# Designing a minibinder for a DUF1284 protein

The target is a DUF1284 domain-containing protein from Brucellaceae.

Target sequence: MTIHLRGHHLLCMLTYIGKGYSPFFVENYDQIAEALSHGTVITLVNGPDDICAPLLCEENCHCHNASVILRDQAALEDISTLLGVRLQSGSKFILNSQLLQKLRAAFSQNTIRSACKGCQWAALCTDIAQNSAYRHVKIQCTDMV

Starting minibinder: SPDDVDPQFVELVMEVGEYMPGFDVERFARKYADEGPYSEAEKPEAVRQFLELAAAWRRRNGQ

A model of the two together, with the target as the first chain:
Amino acid sequence: MTIHLRGHHLLCMLTYIGKGYSPFFVENYDQIAEALSHGTVITLVNGPDDICAPLLCEENCHCHNASVILRDQAALEDISTLLGVRLQSGSKFILNSQLLQKLRAAFSQNTIRSACKGCQWAALCTDIAQNSAYRHVKIQCTDMV
Amino acid sequence: SPDDVDPQFVELVMEVGEYMPGFDVERFARKYADEGPYSEAEKPEAVRQFLELAAAWRRRNGQ
Repeated sequence: MTIHLRGHHLLCMLTYIGKGYSPFFVENYDQIAEALSHGTVITLVNGPDDICAPLLCEENCHCHNASVILRDQAALEDISTLLGVRLQSGSKFILNSQLLQKLRAAFSQNTIRSACKGCQWAALCTDIAQNSAYRHVKIQCTDMV
Repeated sequence: SPDDVDPQFVELVMEVGEYMPGFDVERFARKYADEGPYSEAEKPEAVRQFLELAAAWRRRNGQ
């Protein structure tokens, strides 16, 4: 089984603390966070992904907005540079503890956050990463000693 | 307008702030305006709107 994620959700997931605009969105995201924490394979996609799925039934869905697509591209470029690989639609990988720690460290240092520019969530995500030191985040991979 | 602070977002921030020891809504509002989609000229109004919505939230929640 694989989880489909769009590019900028590789950043948002790092600071996800189980809060969102609707109960259905939160319930879905919590299930995805659980699956990601246990090594479910990620498949990168363009456009709406599994986190977006509850929003696709709503009349004011923004998952196809051009600005969000540009954020996806910026996120994948930053993360690809960090990891030394090319990430694109169709890429598959798992979120193990080493990868998660590397992404969170870079996120706290603002080195992979081009996609966060001008996002209304940016300041909250900064506080979670820096001031809370990821204390309440839902994605926590079990460490394979 | 598209530049207005989203009341639903402020409500969510206030709810999250209850779980974060030392959350300072005034300091957060300034950071929100600095990191958000606002020009320098827009930042003072964004801070004002954020704090007004936060105060309204506190009144509704008995604070």

Every structure and outcome here is a computational prediction, and none comes from an experiment.

## The ends of helices 1 and 2

The first candidate replaces the binder's Tyr19 with Ile and changes Glu35 to Gln. Tyr19, in helix 1, hydrogen-bonds through its backbone to target His136. Glu35, in helix 2, rests against target Ala123 and hydrogen-bonds to that residue's backbone and to target Thr126.

The candidate ranks better than the starting design and becomes the reference, the design to beat. Ile19 keeps the backbone bond, which needs no particular side chain. Gln35 still meets Ala123 and Thr126, but trades the Ala123 hydrogen bond for one between its own backbone and that of target Gly118. Binder Phe9 also reaches target Tyr21. A neutral amide may sit more comfortably than an acid near target Asp127, though either replacement could account for the gain.

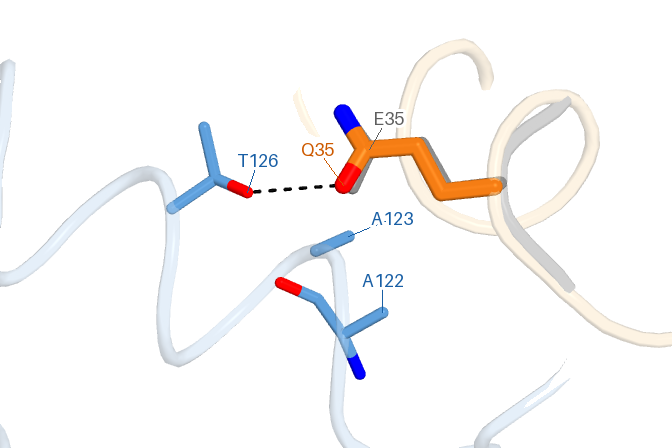
Glu35 to Gln beside target Ala122, Ala123 and Thr126, with the old side chain in gray, the new one in orange and target residues in blue. These views use one predicted model apiece and draw its polar contacts as dashes; some don't hold up in repeat predictions, and the text doesn't count them.

## Phe9 and position 27

Next come Phe9 to Ala and Ile19 to Arg. The Phe9 ring lies against target Tyr21, Gln120 and Trp121, while Ile19 holds the backbone bond to target His136. This pair ranks far worse, and the binder has no reliable placement on the target. A methyl group probably cannot fill the space a ring leaves, although the new charge at 19 may share the blame.

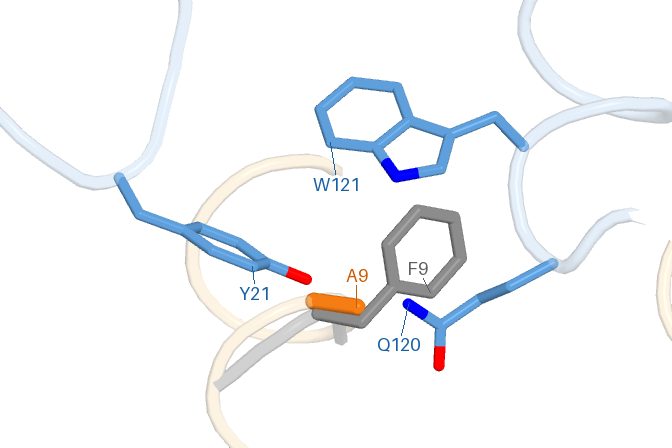
Phe9 to Ala, laid onto the reference pose, with target Tyr21, Gln120 and Trp121.

Another candidate changes the same Phe9 to Leu, along with Arg27 to Gln in helix 2, where the arginine only grazes target Asn131. It ranks worse. Leu9 still reaches target Gln120 and Trp121 but not Tyr21, and Gln27 makes no lasting contact. Binder Leu12 also loses Tyr21, and the backbone bonds at 19 and 35 disappear. Leucine seems an incomplete substitute for a flat ring among aromatic neighbors.

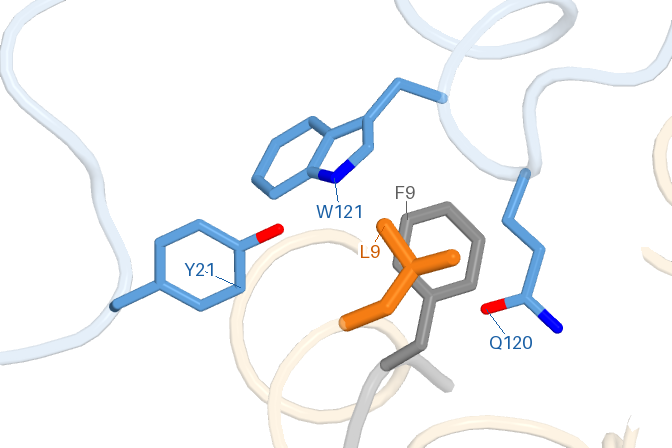
Phe9 to Leu with target Tyr21, Gln120 and Trp121.

Arg27 to Ala removes the same light touch on target Asn131. It comes with Glu42 to Gln, at a helix 3 position that has no regular contact with the target. Together they are predicted to stabilize the complex, and both enter the reference. Neither new residue engages the target, so the contacts leave the gain unexplained. Arg27 does look dispensable in this setting, which points to Leu9 as the previous candidate's trouble.

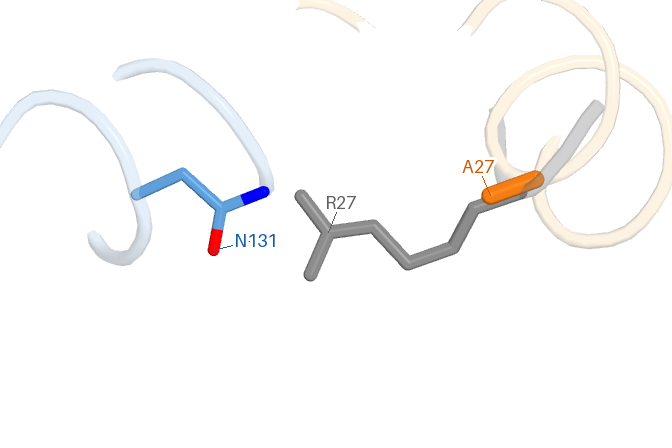
Arg27 to Ala near target Asn131.

## Around target Tyr21 and Gly118

In helix 1, Gln8 to Val is paired with Leu12 to Thr. Gln8 leans on target Tyr21, and Leu12 nestles among target Lys19, Gly20, Tyr21 and Trp121. The prediction is a strongly destabilized complex. Val8 still touches Tyr21, but Thr12 keeps only Lys19 and Trp121, and binder Phe9 loses Tyr21 too. Threonine is probably too short and polar for this spot, and both new residues branch close to the backbone, which helices tend to dislike.

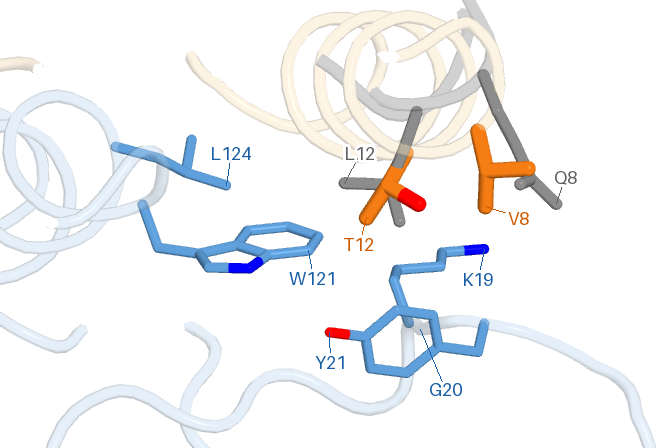
Leu12 to Thr and Gln8 to Val with target Lys19, Gly20, Tyr21, Trp121 and Leu124.

Two binder loops change with Asp6 to Thr and Pro37 to Val. Asp6 brushes target Tyr21 and Gln120, and Pro37 sits against target Gly118. The candidate ranks much worse. Neither new residue stays in touch with the target. Some packing appears at target Ile17 and Ile128, but binder Phe9 loses Tyr21 and Gln35 loses its bond to target Thr126. Proline's rigid ring may help shape the loop after helix 2, and Asp6 may help cap the start of helix 1.

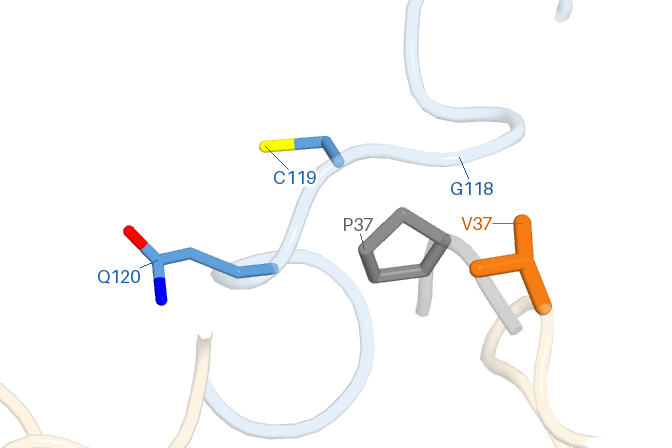
Pro37 to Val with target Gly118, Cys119 and Gln120.

## Phe28 and the loop between the helices

Ile19 to Thr and Phe28 to Tyr each introduce a hydroxyl group. Ile19 lies against target His136 as well as bonding to it, and Phe28, in helix 2, covers target Ala123, Leu124 and Asp127. The result ranks far below the reference, with no trustworthy bound arrangement. Burying a hydroxyl without a partner is costly, which could explain trouble at either position.

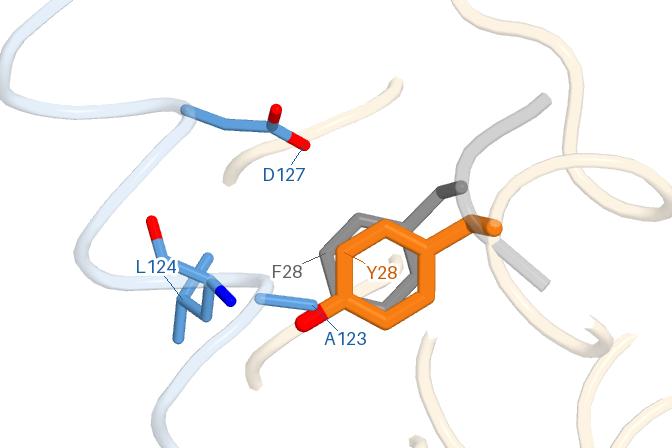
Phe28 to Tyr with target Ala123, Leu124 and Asp127.

The loop after helix 1 receives Met20 to Leu and Asp24 to Thr. Met20 contacts target Asp127, while Asp24 has no consistent partner on the target. This candidate ranks better and takes over as the reference. Leu20 lightly touches target Leu124, Ile128 and Ser132, and Thr24 remains uninvolved. Binder Pro21 now meets Ser132, while the backbone bond from Ile19 to target His136 is lost. Leucine may suit the hydrophobic neighbors, or dropping an acid may ease repulsion from Asp127; the pair does not separate these effects.

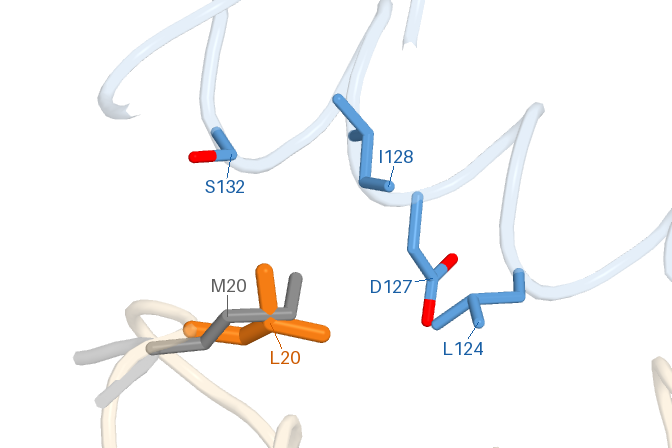
Met20 to Leu with target Leu124, Asp127, Ile128 and Ser132.

Gln8 to Leu and Phe28 to Met follow. In this reference, Gln8 rests on target Tyr21 and Phe28 on target Ala123 and Leu124. These replacements are predicted to destabilize the complex severely, and its geometry becomes uncertain. Both new side chains are hydrophobic, so greasiness alone appears insufficient. Flexible methionine may lack the shape that the ring supplies.

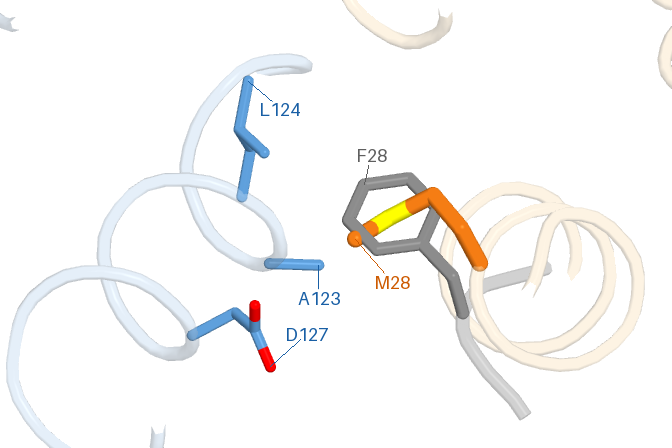
Phe28 to Met with target Ala123, Leu124 and Asp127.

The same two positions, with the same partners, then take polar replacements: Gln8 to Glu and Phe28 to Gln. The ranking is far worse, and no dependable pose emerges. An amide is probably a poor match for the target's alanine and leucine. Every candidate that alters Phe28 fares badly, though each carries a second replacement.

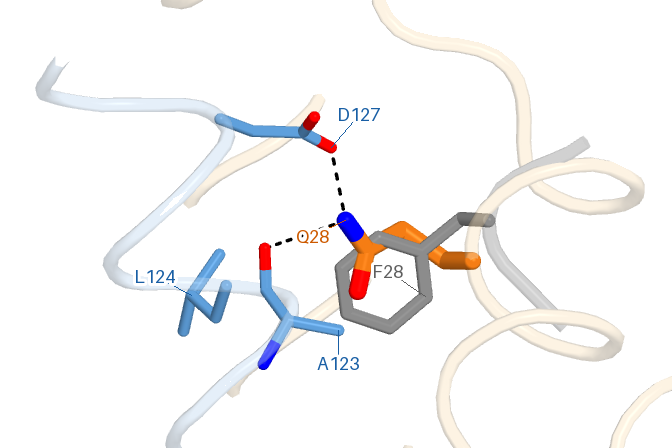
Phe28 to Gln with target Ala123, Leu124 and Asp127.

## Helix 2 and its flanking loops

Gln8 to Glu appears again, now with Lys31 to Glu. Gln8 touches target Tyr21, and Lys31 forms a salt bridge with target Asp127. A large destabilization is predicted, and the binder cannot be placed with confidence. Reversing the charge at 31 would turn attraction to Asp127 into repulsion, a plausible cause, although Glu8 may also contribute.

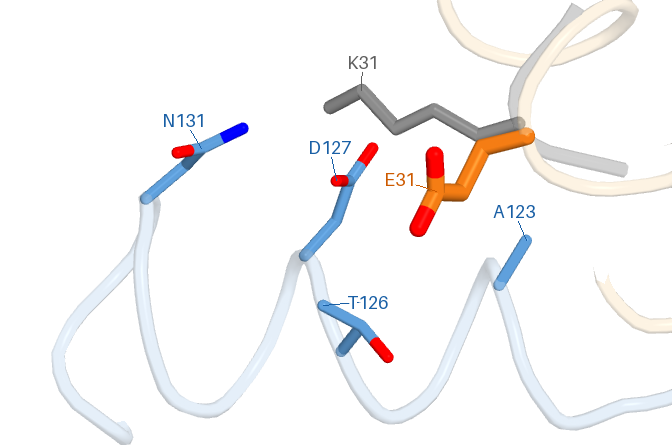
Lys31 to Glu, laid onto the reference pose, with target Ala123, Thr126, Asp127 and Asn131.

Pro21 to Ala comes with Gln35 to Tyr. Pro21 touches target Ser132. Gln35 lies against target Ala122 and Ala123 and hydrogen-bonds to target Thr126 and Gly118. The candidate ranks a great deal worse. Yet Ala21 gains a backbone hydrogen bond to Ser132, and Tyr35 keeps everything except Ala123. So small a change in contacts hardly explains the drop; a looser loop or an awkwardly bulky ring might.

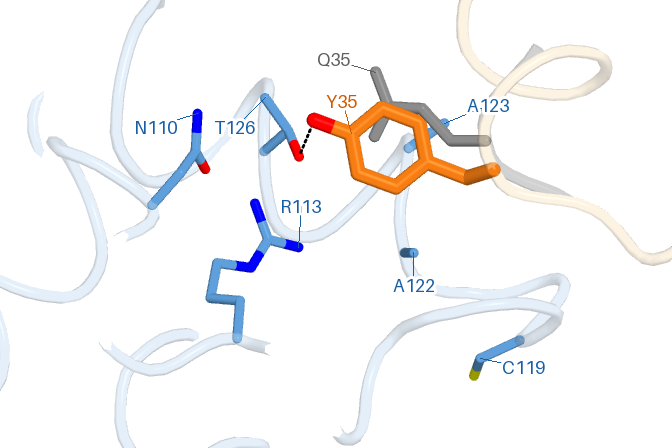
Gln35 to Tyr with target Asn110, Arg113, Cys119, Ala122, Ala123 and Thr126.

The next candidate combines Gln8 to Glu, beside target Tyr21, with Pro37 to Arg, where the proline meets target Gly118. It is predicted to destabilize the complex considerably. Arg37 keeps that contact and hydrogen-bonds to the Gly118 backbone, and binder Gln35 gains bonds to the backbone of target Cys119 and Gln120. However, Glu8 only skims Tyr21, binder Phe9 and Leu12 both lose it, and Gln35 leaves target Ala123. The added hydrogen bonds apparently cannot make up for the lost packing.

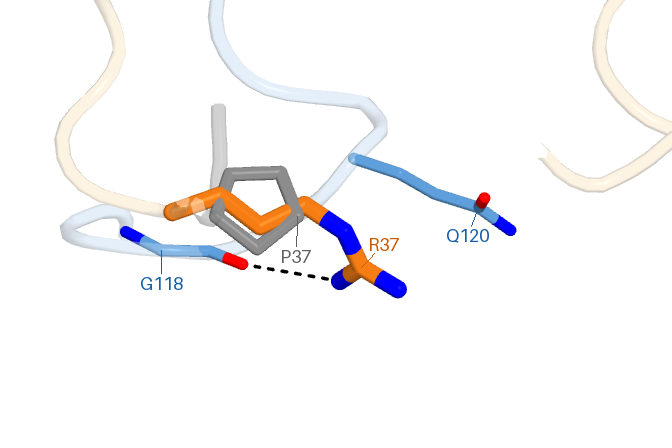
Pro37 to Arg with target Gly118 and Gln120.

## The faces of helices 1 and 2

Val16 to Leu and Lys31 to Tyr put larger residues on both helices. Val16 fits against target Ile17 and Lys19, and Lys31 pairs with target Asp127. This combination ranks far worse and yields no credible binding pose. Leucine may crowd a space suited to valine, while tyrosine adds bulk and removes the salt bridge.

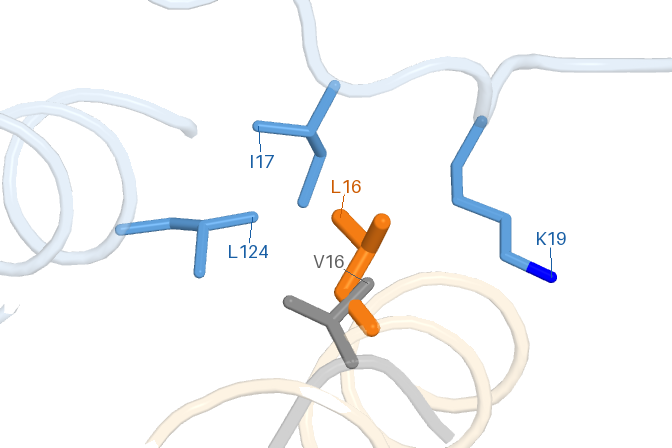
Val16 to Leu with target Ile17, Lys19 and Leu124.

Phe9 to His revisits the ring that contacts target Tyr21, Gln120 and Trp121. It is joined by Gly36 to Gln, at a loop residue that brushes target Gly118 and Cys119. The complex is predicted to be heavily destabilized, and the binder's position is left in doubt. Histidine is aromatic but smaller and more polar, so it may fill this patch poorly. Glycine may also allow a turn that glutamine resists.

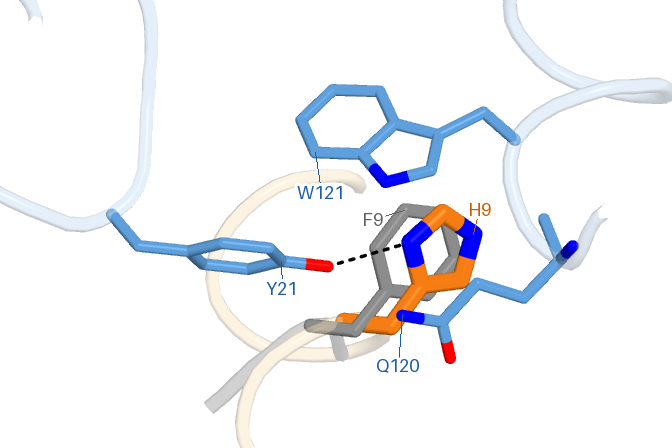
Phe9 to His with target Tyr21, Gln120 and Trp121.

Ala27 to Arg and Lys31 to Ser move a positive charge one turn along helix 2. Ala27 stays clear of the target, while Lys31 holds the salt bridge to target Asp127. The candidate ranks better and becomes the reference. Arg27 takes over the bridge, Ser31 lightly touches target Ala123, and binder Ile19 regains its backbone bond to target His136. Earlier, with Lys31 present, Arg27 only grazed target Asn131. Its value therefore seems to depend on its neighbors, with the small serine perhaps clearing its way to Asp127.

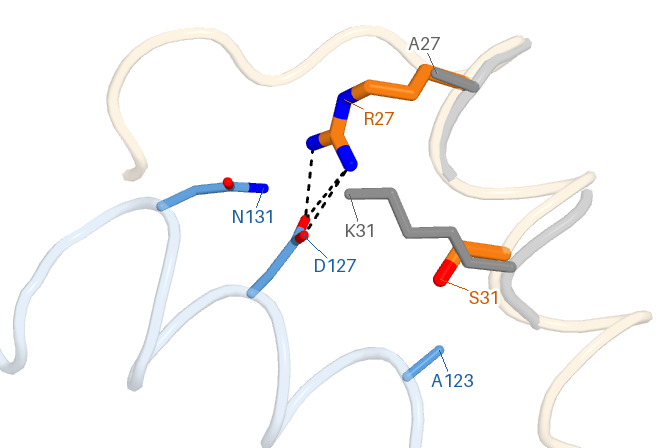
Lys31 to Ser and Ala27 to Arg with target Ala123, Asp127 and Asn131.

## What this target wants

That last candidate is the best overall. It ranks far better than the start, and its interface is predicted with confidence. It carries Tyr19 to Ile, Met20 to Leu, Asp24 to Thr, Lys31 to Ser, Glu35 to Gln and Glu42 to Gln, with the original Arg27 restored.

Final sequence: SPDDVDPQFVELVMEVGEILPGFTVERFARSYADQGPYSEAQKPEAVRQFLELAAAWRRRNGQ

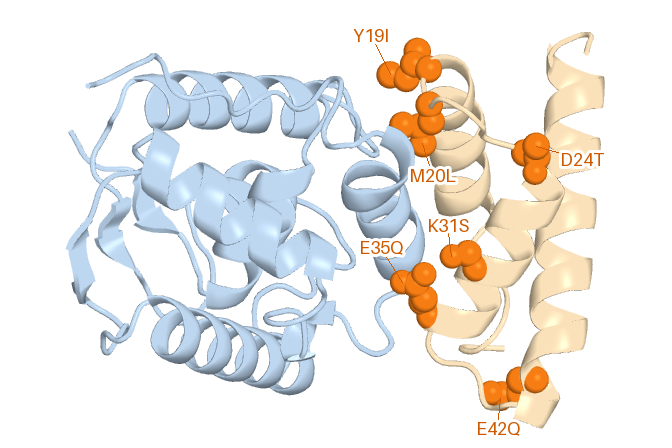
The final complex, with the target in pale blue, the binder in pale orange and side chains that differ from the start as orange spheres.

Since replacements came in pairs, the preferences at single positions are inferences. On binder helix 1, the predictions favor Phe9 and Leu12 filling the patch around target Tyr21 and Trp121, with Gln8 alongside. They also favor a compact Val16 against target Ile17 and Lys19, and a hydrophobic Ile19 at target His136.

On helix 2, they favor Phe28 over target Ala123 and Leu124, one positive side chain within reach of target Asp127, and a neutral Gln35 bonding to target Thr126. Binder Tyr32 contacts target Gln120 but was never varied. In the loops, the favored design has Leu20, Pro21, Gly36 and Pro37.

The predictions argue against smaller or more polar residues at binder positions 9, 12 and 28, an acid at 8 or 31, extra bulk at 16, 31 or 35, and new hydrogen bonds that come at the expense of packing around target Tyr21.